# Designing a minibinder against nitrogen regulatory protein P-II

The target is the bacterial nitrogen regulatory protein P-II.

Target sequence: MKLVVAIVQDYDANQLLDAITRAGFRATRIGSTGGFLRVGNTTLLIGVEDYQVGRVLRLIEANCRERTEVVQPEIIGDIHEWYPPELVEVTVGGATVFVLDVERFERL

Starting binder sequence: DDEDKGLVFEFFDKNGKEKTYFVPKKDLKKYSSKKKRKKVMKSLAKQFGFEFDEDIDPNSPMFELKAITLIAVALFLKSQGFNVKLPN

Backbone model:
């Protein structure tokens, strides 16, 4: 069982949450109170089985794009192996994502 | 003075009931000081099975955001009954 932690821009958060929910995943939203976080970021936690991590990462990429409206990307690269083979921190579009292994913890 | 500041987790329990969990700024700052945050991040990386770039400046705003976020997640999981440890 994995916990996907996605730090996204507020601008993308509702769209991503909708996409995650429509795909049948459950998400926890982390918001700031009293102006604690002024940088305009929202964090989502998505609990998934190991085989589902890749699909969640693709949803994040699709909904959290880098904002480069005035400059067309020069590169249409071959993106065959953006899939990480191991559970590491990755940058996905305009989001920061951690994939946490939570099976090791005993519940009390 | 800053008792209203912090992070709020908005989630649904196993029965679909909406729940919240609040992590006050005080608890976040206890583990995210400039001196502690890299050590805390290393501990969480080991416990959660992820790696991070240890050459990153621990005083950068991005590293601080990452550390605060994962500390909050650790505190949340601990509140939900997981045996997560936060080093002093």
């Amino acid at each position: 069982m994995k916990l996907v932690v996605a730090i996204v821009q507020d601008y993308d958060a509702n769209q991503l949450l909708d996409a995650i929910t429509r795909a049948g995943f459950r998400a926890t939203r982390i918001g700031s109170t009293g102006g604690f976080l002024r940088v305009g970021n929202t964090t989502l936690l998505i609990g998934v089985e190991d085989y589902q991590v890749g699909r969640v990462l693709r949803l994040i990429e699709a909904n959290c794009r880098e904002r480069t409206e005035v400059v067309q990307p020069e590169i249409i690269g071959d993106i065959h192996e953006w899939y990480p083979p191991e559970l590491v921190e990755v940058t996905v579009g305009g989001a920061t994502v951690f994939v946490l292994d939570v099976e090791r913890f005993e519940r009390l | 003075d800053d008792e209203d500041k912090g992070l709020v987790f908005e989630f649904f329990d196993k029965n679909g009931k909406e729940k919240t969990y609040f992590v006050p700024k005080k608890d976040l700052k206890k583990y995210s000081s400039k001196k502690k945050r890299k050590k805390v991040m290393k501990s969480l990386a080991k416990q959660f099975g992820f790696e991070f770039d240890e050459d990153i400046d621990p005083n950068s705003p991005m590293f601080e955001l990452k550390a605060i976020t994962l500390i909050a997640v650790a505190l949340f999981l601990k509140s939900q009954g997981f045996n997560v440890k936060l080093p002093n």

All structures and binding outcomes here are computed predictions, and none has been tested by experiment.

## Round 1: F9L/F52Y

Phe9, in the binder's first strand, rests against target Thr28, Ile30 and Leu45, while the binder's loop residue Phe52 grazes target Glu89. After F9L/F52Y, the binder is predicted to bind more loosely, so the starting design remains the current lead.

Leu9 keeps Thr28 and Ile30 but no longer reaches Leu45, and Tyr52 makes no lasting contact. Leucine may be too small for this hydrophobic patch, although either mutation could be responsible.

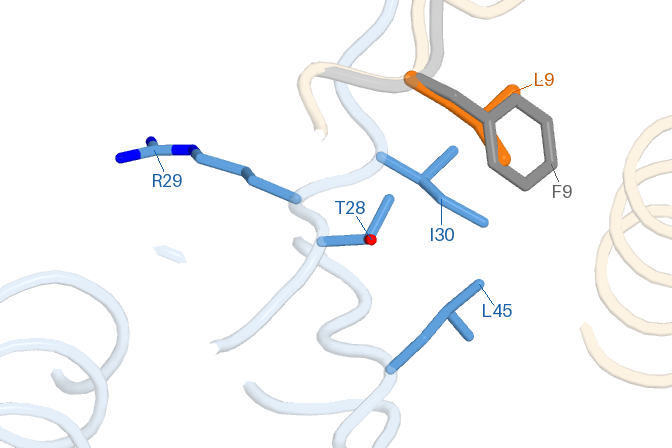
F9L beside target Thr28, Arg29, Ile30 and Leu45, with the old side chain in gray, the new one in orange and target residues in blue. In every panel, a dashed line is a polar contact in that particular model; only those that persist from model to model count as bonds in the text.

## Round 2: K46P/F48Y/L65I

In the binder's second helix, Lys46 brushes target Arg104, and Phe48 lies against target Leu100, Val102 and Phe105, with a backbone hydrogen bond to Asp101. Leu65, in the third helix, skims target Ile7, Leu37 and Asn41. This variant has lower predicted affinity than the current lead.

Tyr48 loses Val102, Ile65 meets target Arg38, and binder Phe50 loses target Phe98. A helical proline and a hydroxyl on a nonpolar surface are both plausible costs.

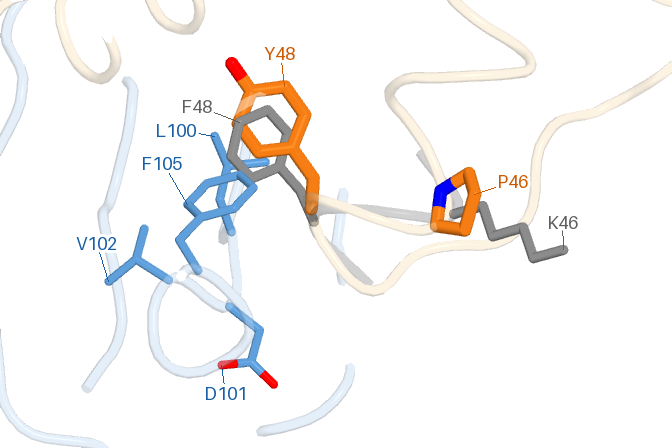
F48Y and K46P with target Leu100, Asp101, Val102 and Phe105.

## Round 3: F12Q/L65I/L70F

Binder Phe12, in the first strand, has only a glancing contact with target Arg26. In the third helix, Leu65 skims target Ile7, Leu37 and Asn41, and Leu70 leans on target Phe98. The computed binding call for this set is a loss.

Gln12 gains a backbone hydrogen bond with Arg26 and Phe70 adds target Leu100, but Ile65 loses touch. Binder Phe50 and Thr69 also lose target Phe98 and Ile7, respectively, suggesting that the larger ring may displace its neighbors.

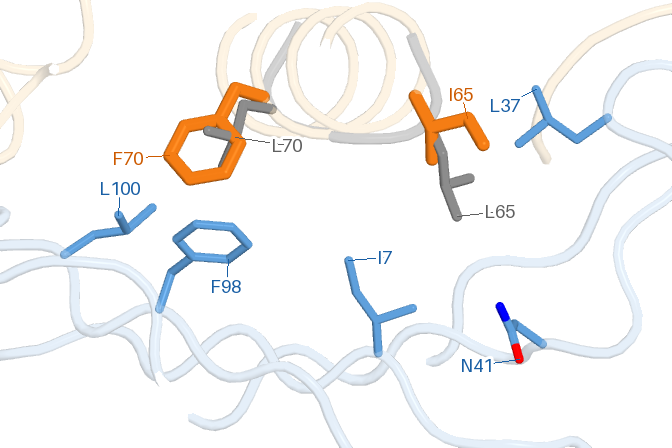
L70F and L65I with target Ile7, Leu37, Asn41, Phe98 and Leu100.

## Round 4: F9Y/E51D

Binder Phe9 covers target Thr28, Ile30 and Leu45, and the loop residue Glu51 lightly touches target Leu87 and Glu89. F9Y/E51D greatly weakens predicted binding.

Tyr9 keeps the same partners and Asp51 loses only marginal ones, so the contacts do not explain the size of the drop. Burying the tyrosine hydroxyl without a hydrogen-bonding partner is one possibility.

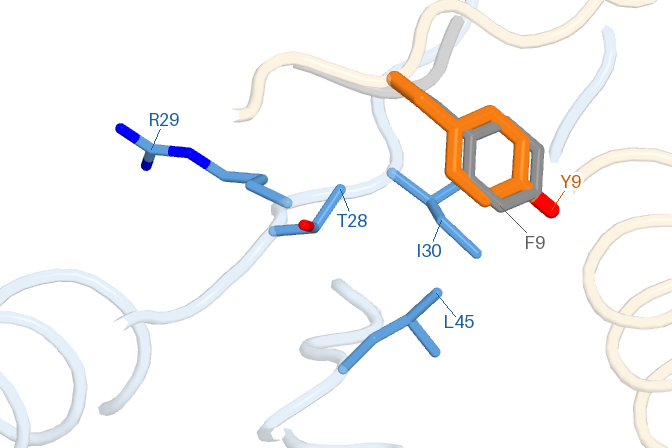
F9Y with target Thr28, Arg29, Ile30 and Leu45.

## Round 5: L7F/F50P

Leu7, in the binder's first strand, nestles among target Ile30, Ser32, Phe36 and Leu37. The loop residue Phe50 covers target Phe98 and Leu100. After L7F/F50P, the binder is expected to bind more loosely.

Phe7 loses Ser32 and Pro50 leaves the interface. Binder Phe52 now meets target Phe98, but apparently does not make up for the missing ring or the altered fit at position 7.

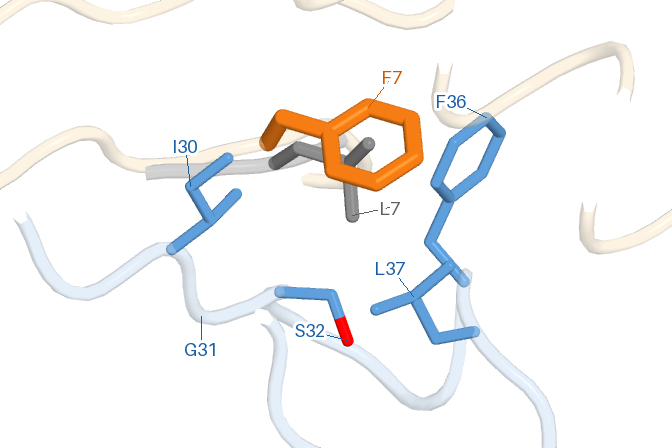
L7F with target Ile30, Gly31, Ser32, Phe36 and Leu37.

## Round 6: F12N/F76M

Binder Phe12 grazes target Arg26, and Phe76, in the third helix, presses against target Leu45. The variant's modelled affinity is lower than that of the current lead.

Asn12 has no stable partner, and Met76 only brushes Leu45. Flexible methionine probably fills this space less well than a flat ring, though the effect of F12N cannot be separated out.

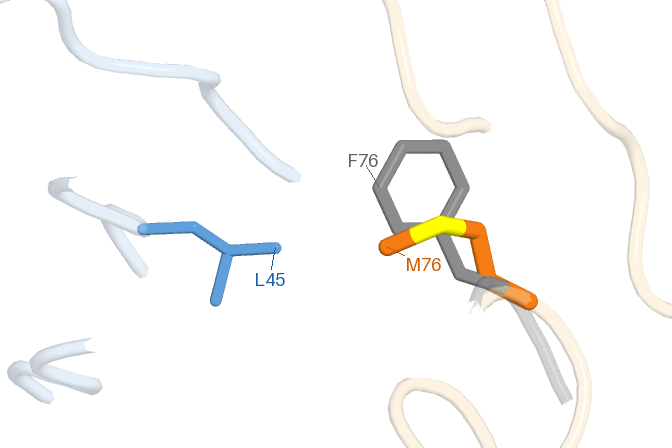
F76M with target Leu45.

## Round 7: K46Q/Q47N/F76L

In the binder's second helix, Lys46 skims target Arg104 and Gln47 lies against target Phe105. Binder Phe76 sits on target Leu45. The predicted binding call is a loss.

Gln46 and Asn47 preserve their predecessors' contacts, whereas Leu76 scarcely reaches Leu45. Lost packing at position 76 is a reasonable suspect, although asparagine also suits a helix less well than glutamine.

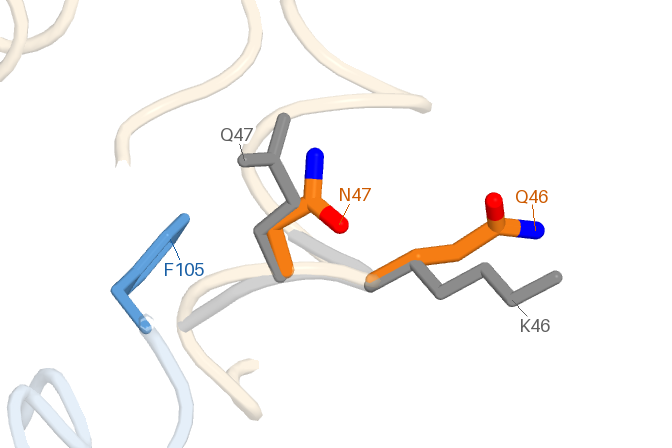
Q47N and K46Q near target Phe105, with the old binder superimposed on the new pose.

## Round 8: L7K/V8A/F9L

These positions run along the binder's first strand. Leu7 contacts target Ile30, Ser32, Phe36 and Leu37, Val8 pairs its backbone with target Gly31, and Phe9 covers target Thr28, Ile30 and Leu45. L7K/V8A/F9L sharply weakens predicted binding.

The variant cannot be placed reliably on the target. Putting a charge in a hydrophobic site while shrinking the next side chains probably undermines the strand as a whole.

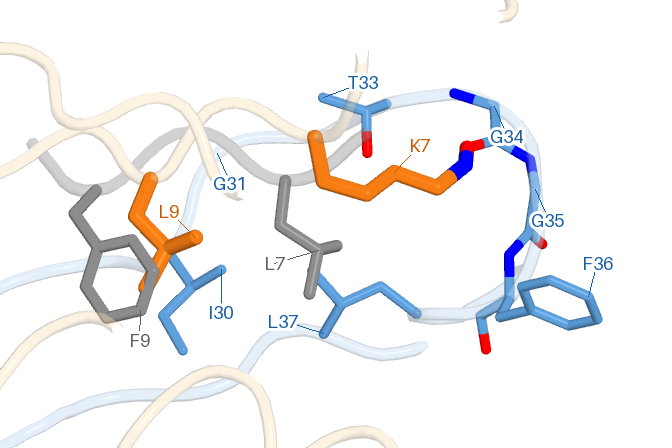
L7K and F9L with target residues including Ile30, Gly31, Phe36 and Leu37.

## Round 9: L28G/F82K

Leu28, in the binder's first helix, contacts target Phe36, and the loop residue Phe82 contacts target Phe105. After L28G/F82K, the binder is predicted to bind far more loosely.

No dependable binding geometry emerges. Glycine removes a side chain and tends to destabilize helices, while lysine replaces an aromatic surface with a charged chain. Either could account for the result.

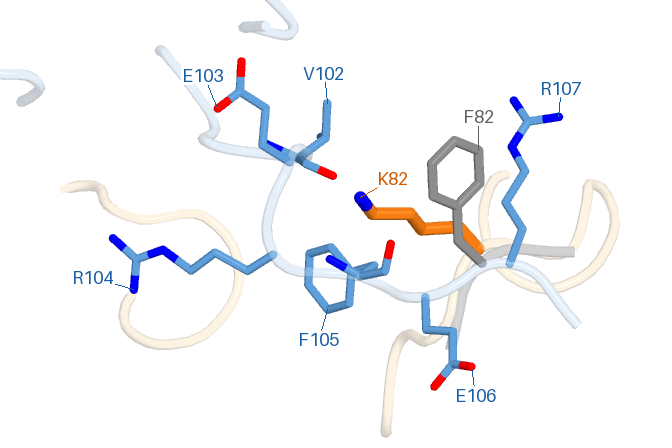
F82K near target Val102, Arg104 and Phe105, with the variant superimposed on the earlier design's pose.

## Round 10: L65E

Leu65, in the binder's third helix, makes only light contact with target Ile7, Leu37 and Asn41. Variant L65E has higher predicted affinity and becomes the current lead.

Glu65 lies against target Arg38, forms a salt bridge with it and hydrogen-bonds to Asn41. Binder Phe82 also gains contact with target Arg104. A carboxylate seems to suit these polar neighbors better than leucine, or the isoleucine of earlier variants, neither of which can bond to them through its side chain.

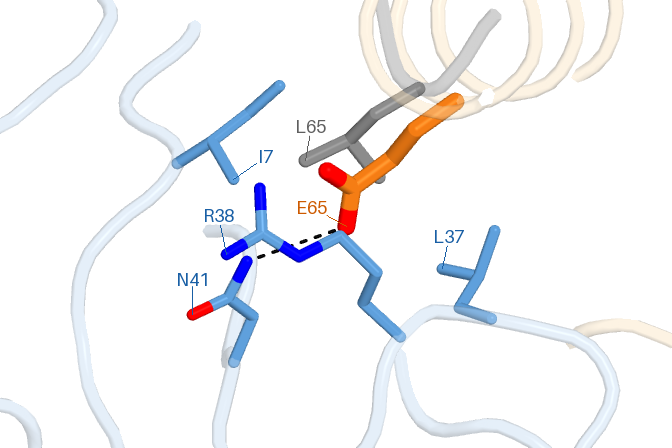
L65E with target Ile7, Leu37, Arg38 and Asn41.

## Round 11: D4K/V8L

The binder's loop residue Asp4 makes a backbone hydrogen bond with target Thr33, and Val8 pairs with the backbone of target Gly31. The computed binding call for D4K/V8L is a gain, and both mutations join L65E in the current lead.

Lys4 and Leu8 keep the same bonds, while binder Glu65 packs less closely with target Arg38. These contacts do not explain the gain, which may arise from altered charge or packing within the binder.

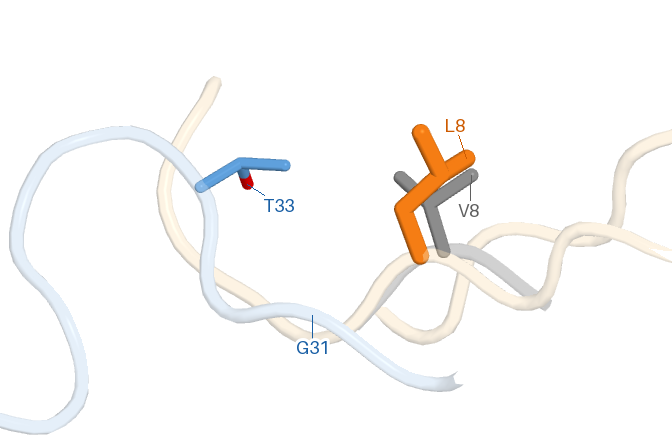
V8L with target Gly31 and Thr33.

## Round 12: K19R

Lys19, in the binder's second strand, has no persistent contact with the target. K19R has essentially no effect on predicted binding and is not carried forward.

Arg19 also stays clear of the target. Exchanging one positive side chain for another away from the interface presumably changes little.

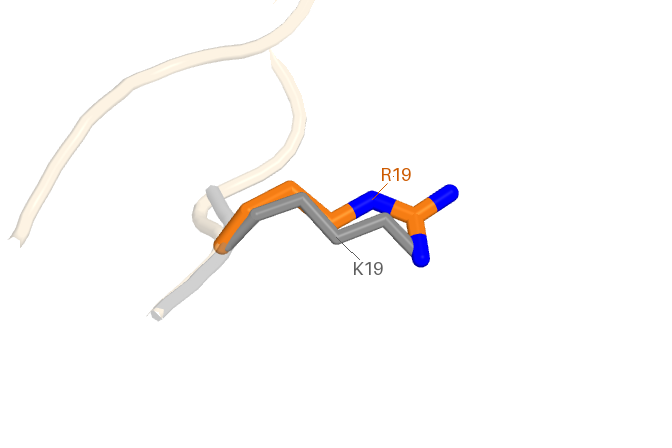
K19R, with the old binder superimposed on the new pose and no target residue near enough to draw.

## Round 13: L8E/E10Q/Y31F

Binder Leu8 and Glu10 pair with the backbones of target Gly31 and Arg29, respectively. Tyr31, in the first helix, lies outside the interface. After L8E/E10Q/Y31F, the binder is expected to bind more loosely.

Both backbone pairings survive and Phe31 remains out of contact, leaving no obvious explanation. Glutamate may support the strand less well at position 8, or removing the negative charge near Arg29 may cost some attraction.

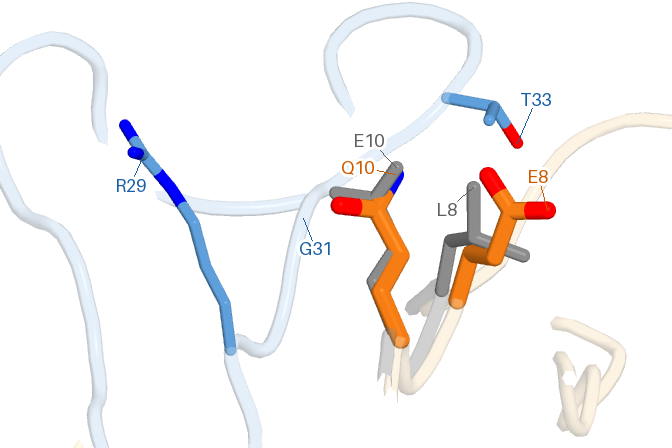
L8E and E10Q with target Arg29, Gly31 and Thr33.

## Round 14: F76T

Binder Phe76 extends from the third helix to target Leu45. Variant F76T has much lower predicted affinity than the current lead.

Its position on the target becomes uncertain. Because this mutation stands alone, the loss belongs to position 76. Threonine is small, polar and poorly suited to helices, so it probably leaves a gap and may loosen the helix too.

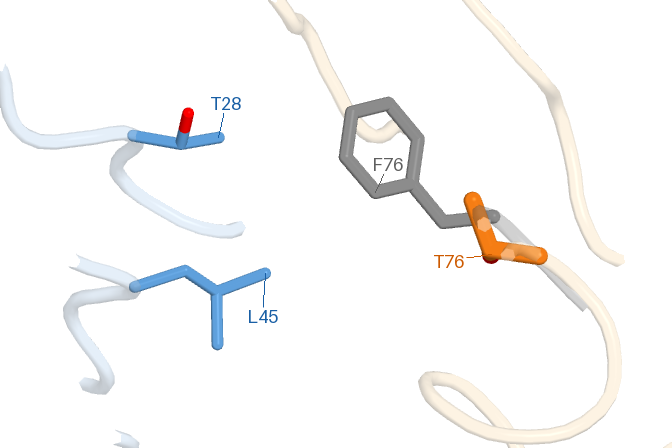
F76T with target Thr28 and Leu45.

## Round 15: F11Y/K25A

Phe11, in the binder's first strand, rests on target Thr28, and Lys25, in the first helix, rests on target Phe36. The predicted binding call is essentially no change, and the current lead stays.

Tyr11 and Ala25 retain those partners, although binder Leu70 loses target Val5. Unless the effects cancel, position 11 has room for a hydroxyl, and the contact with Phe36 does not need lysine's length.

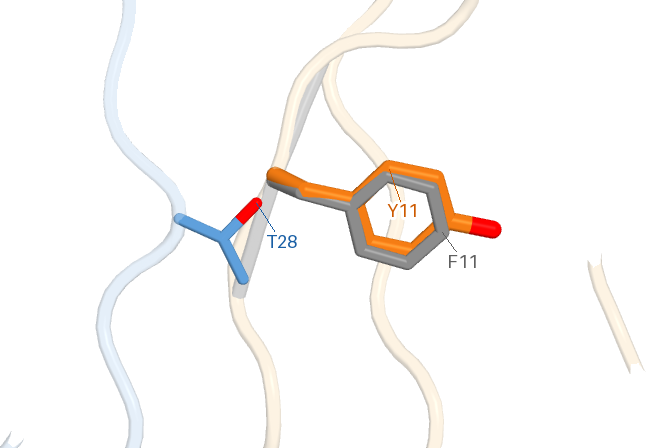
F11Y with target Thr28.

## Round 16: F76L

Binder Phe76 sets its ring against target Leu45, and this time leucine replaces it with no accompanying mutation. F76L greatly weakens predicted binding.

Leu76 makes only slight contact with Leu45, and binder Leu70 shifts from target Val5 to Leu100. Together with the methionine and threonine variants, this suggests that hydrophobicity alone is insufficient. The ring's size and shape may help seat the whole helix.

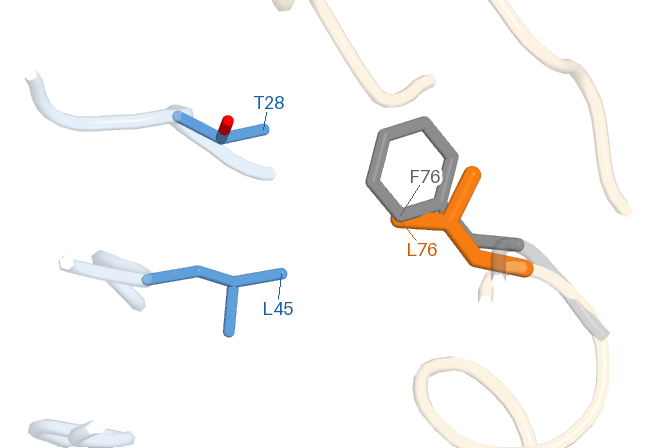
F76L with target Thr28 and Leu45.

## Round 17: K25A/I56E/N83D

Binder Lys25 contacts target Phe36. Among the binder's loop residues, Ile56 has no regular target partner, and Asn83 by now only grazes target Phe105 and Glu106. After K25A/I56E/N83D, the binder is predicted to bind more tightly, and this variant becomes the current lead.

Ala25 keeps Phe36, while neither Glu56 nor Asp83 holds a contact, so the interface offers no clear reason. K25A accompanied an unchanged outcome in round 15, which hints at a role for the acidic residues without isolating one.

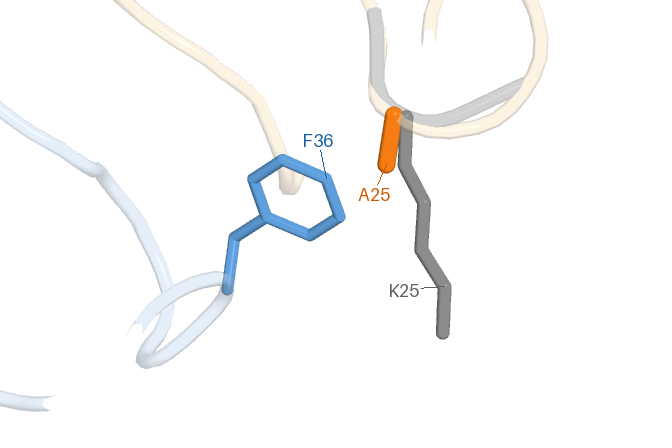
K25A with target Phe36.

## The final design

The best design overall carries D4K, V8L, K25A, I56E, L65E and N83D. Its interface is modelled with confidence, and its predicted binding is far better than that of the starting design.

Final binder sequence: DDEKKGLLFEFFDKNGKEKTYFVPAKDLKKYSSKKKRKKVMKSLAKQFGFEFDEDEDPNSPMFEEKAITLIAVALFLKSQGFDVKLPN

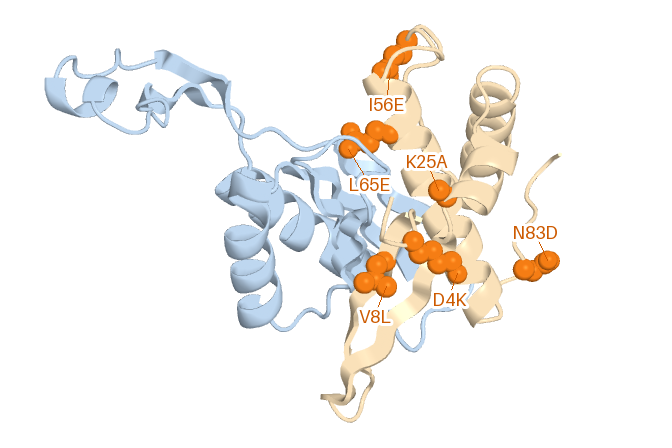
The final complex, with the target in pale blue, the binder in pale orange and side chains that differ from the start as orange spheres.

## What the target wants from a binder

The predictions favor a strand that pairs with the target's own, with binder Gly6, Leu8 and Glu10 bonding to the backbones of target Thr33, Gly31 and Arg29. Between them, Leu7 and Phe9 supply nonpolar packing against target Ile30 and its neighbors. Binder Ala25, Leu28 and Ile68 surround target Phe36.

The favored designs also cover the target's hydrophobic sheet. Binder Thr69, Leu70, Val73 and Leu77 lie across target Leu3, Val5, Ile7, Thr43, Leu45 and Phe98, while Phe48, Phe50 and Phe82 cover Phe98, Leu100 and Val102. The clearest preferences, each isolated by a single mutation, are phenylalanine at binder position 76, against target Leu45, and glutamate at position 65. That glutamate keeps its hydrogen bond to target Asn41 in the final model, though its salt bridge to Arg38 does not persist.

The predictions argue against a smaller side chain at binder position 76. Less directly, since these mutations come in groups, they disfavor charges at positions 7 and 82, hydroxyls on the rings at 9 and 48, leucine at 9, glycine at 28 and proline at 46 or 50. Positions 11, 19 and 25 appear more tolerant.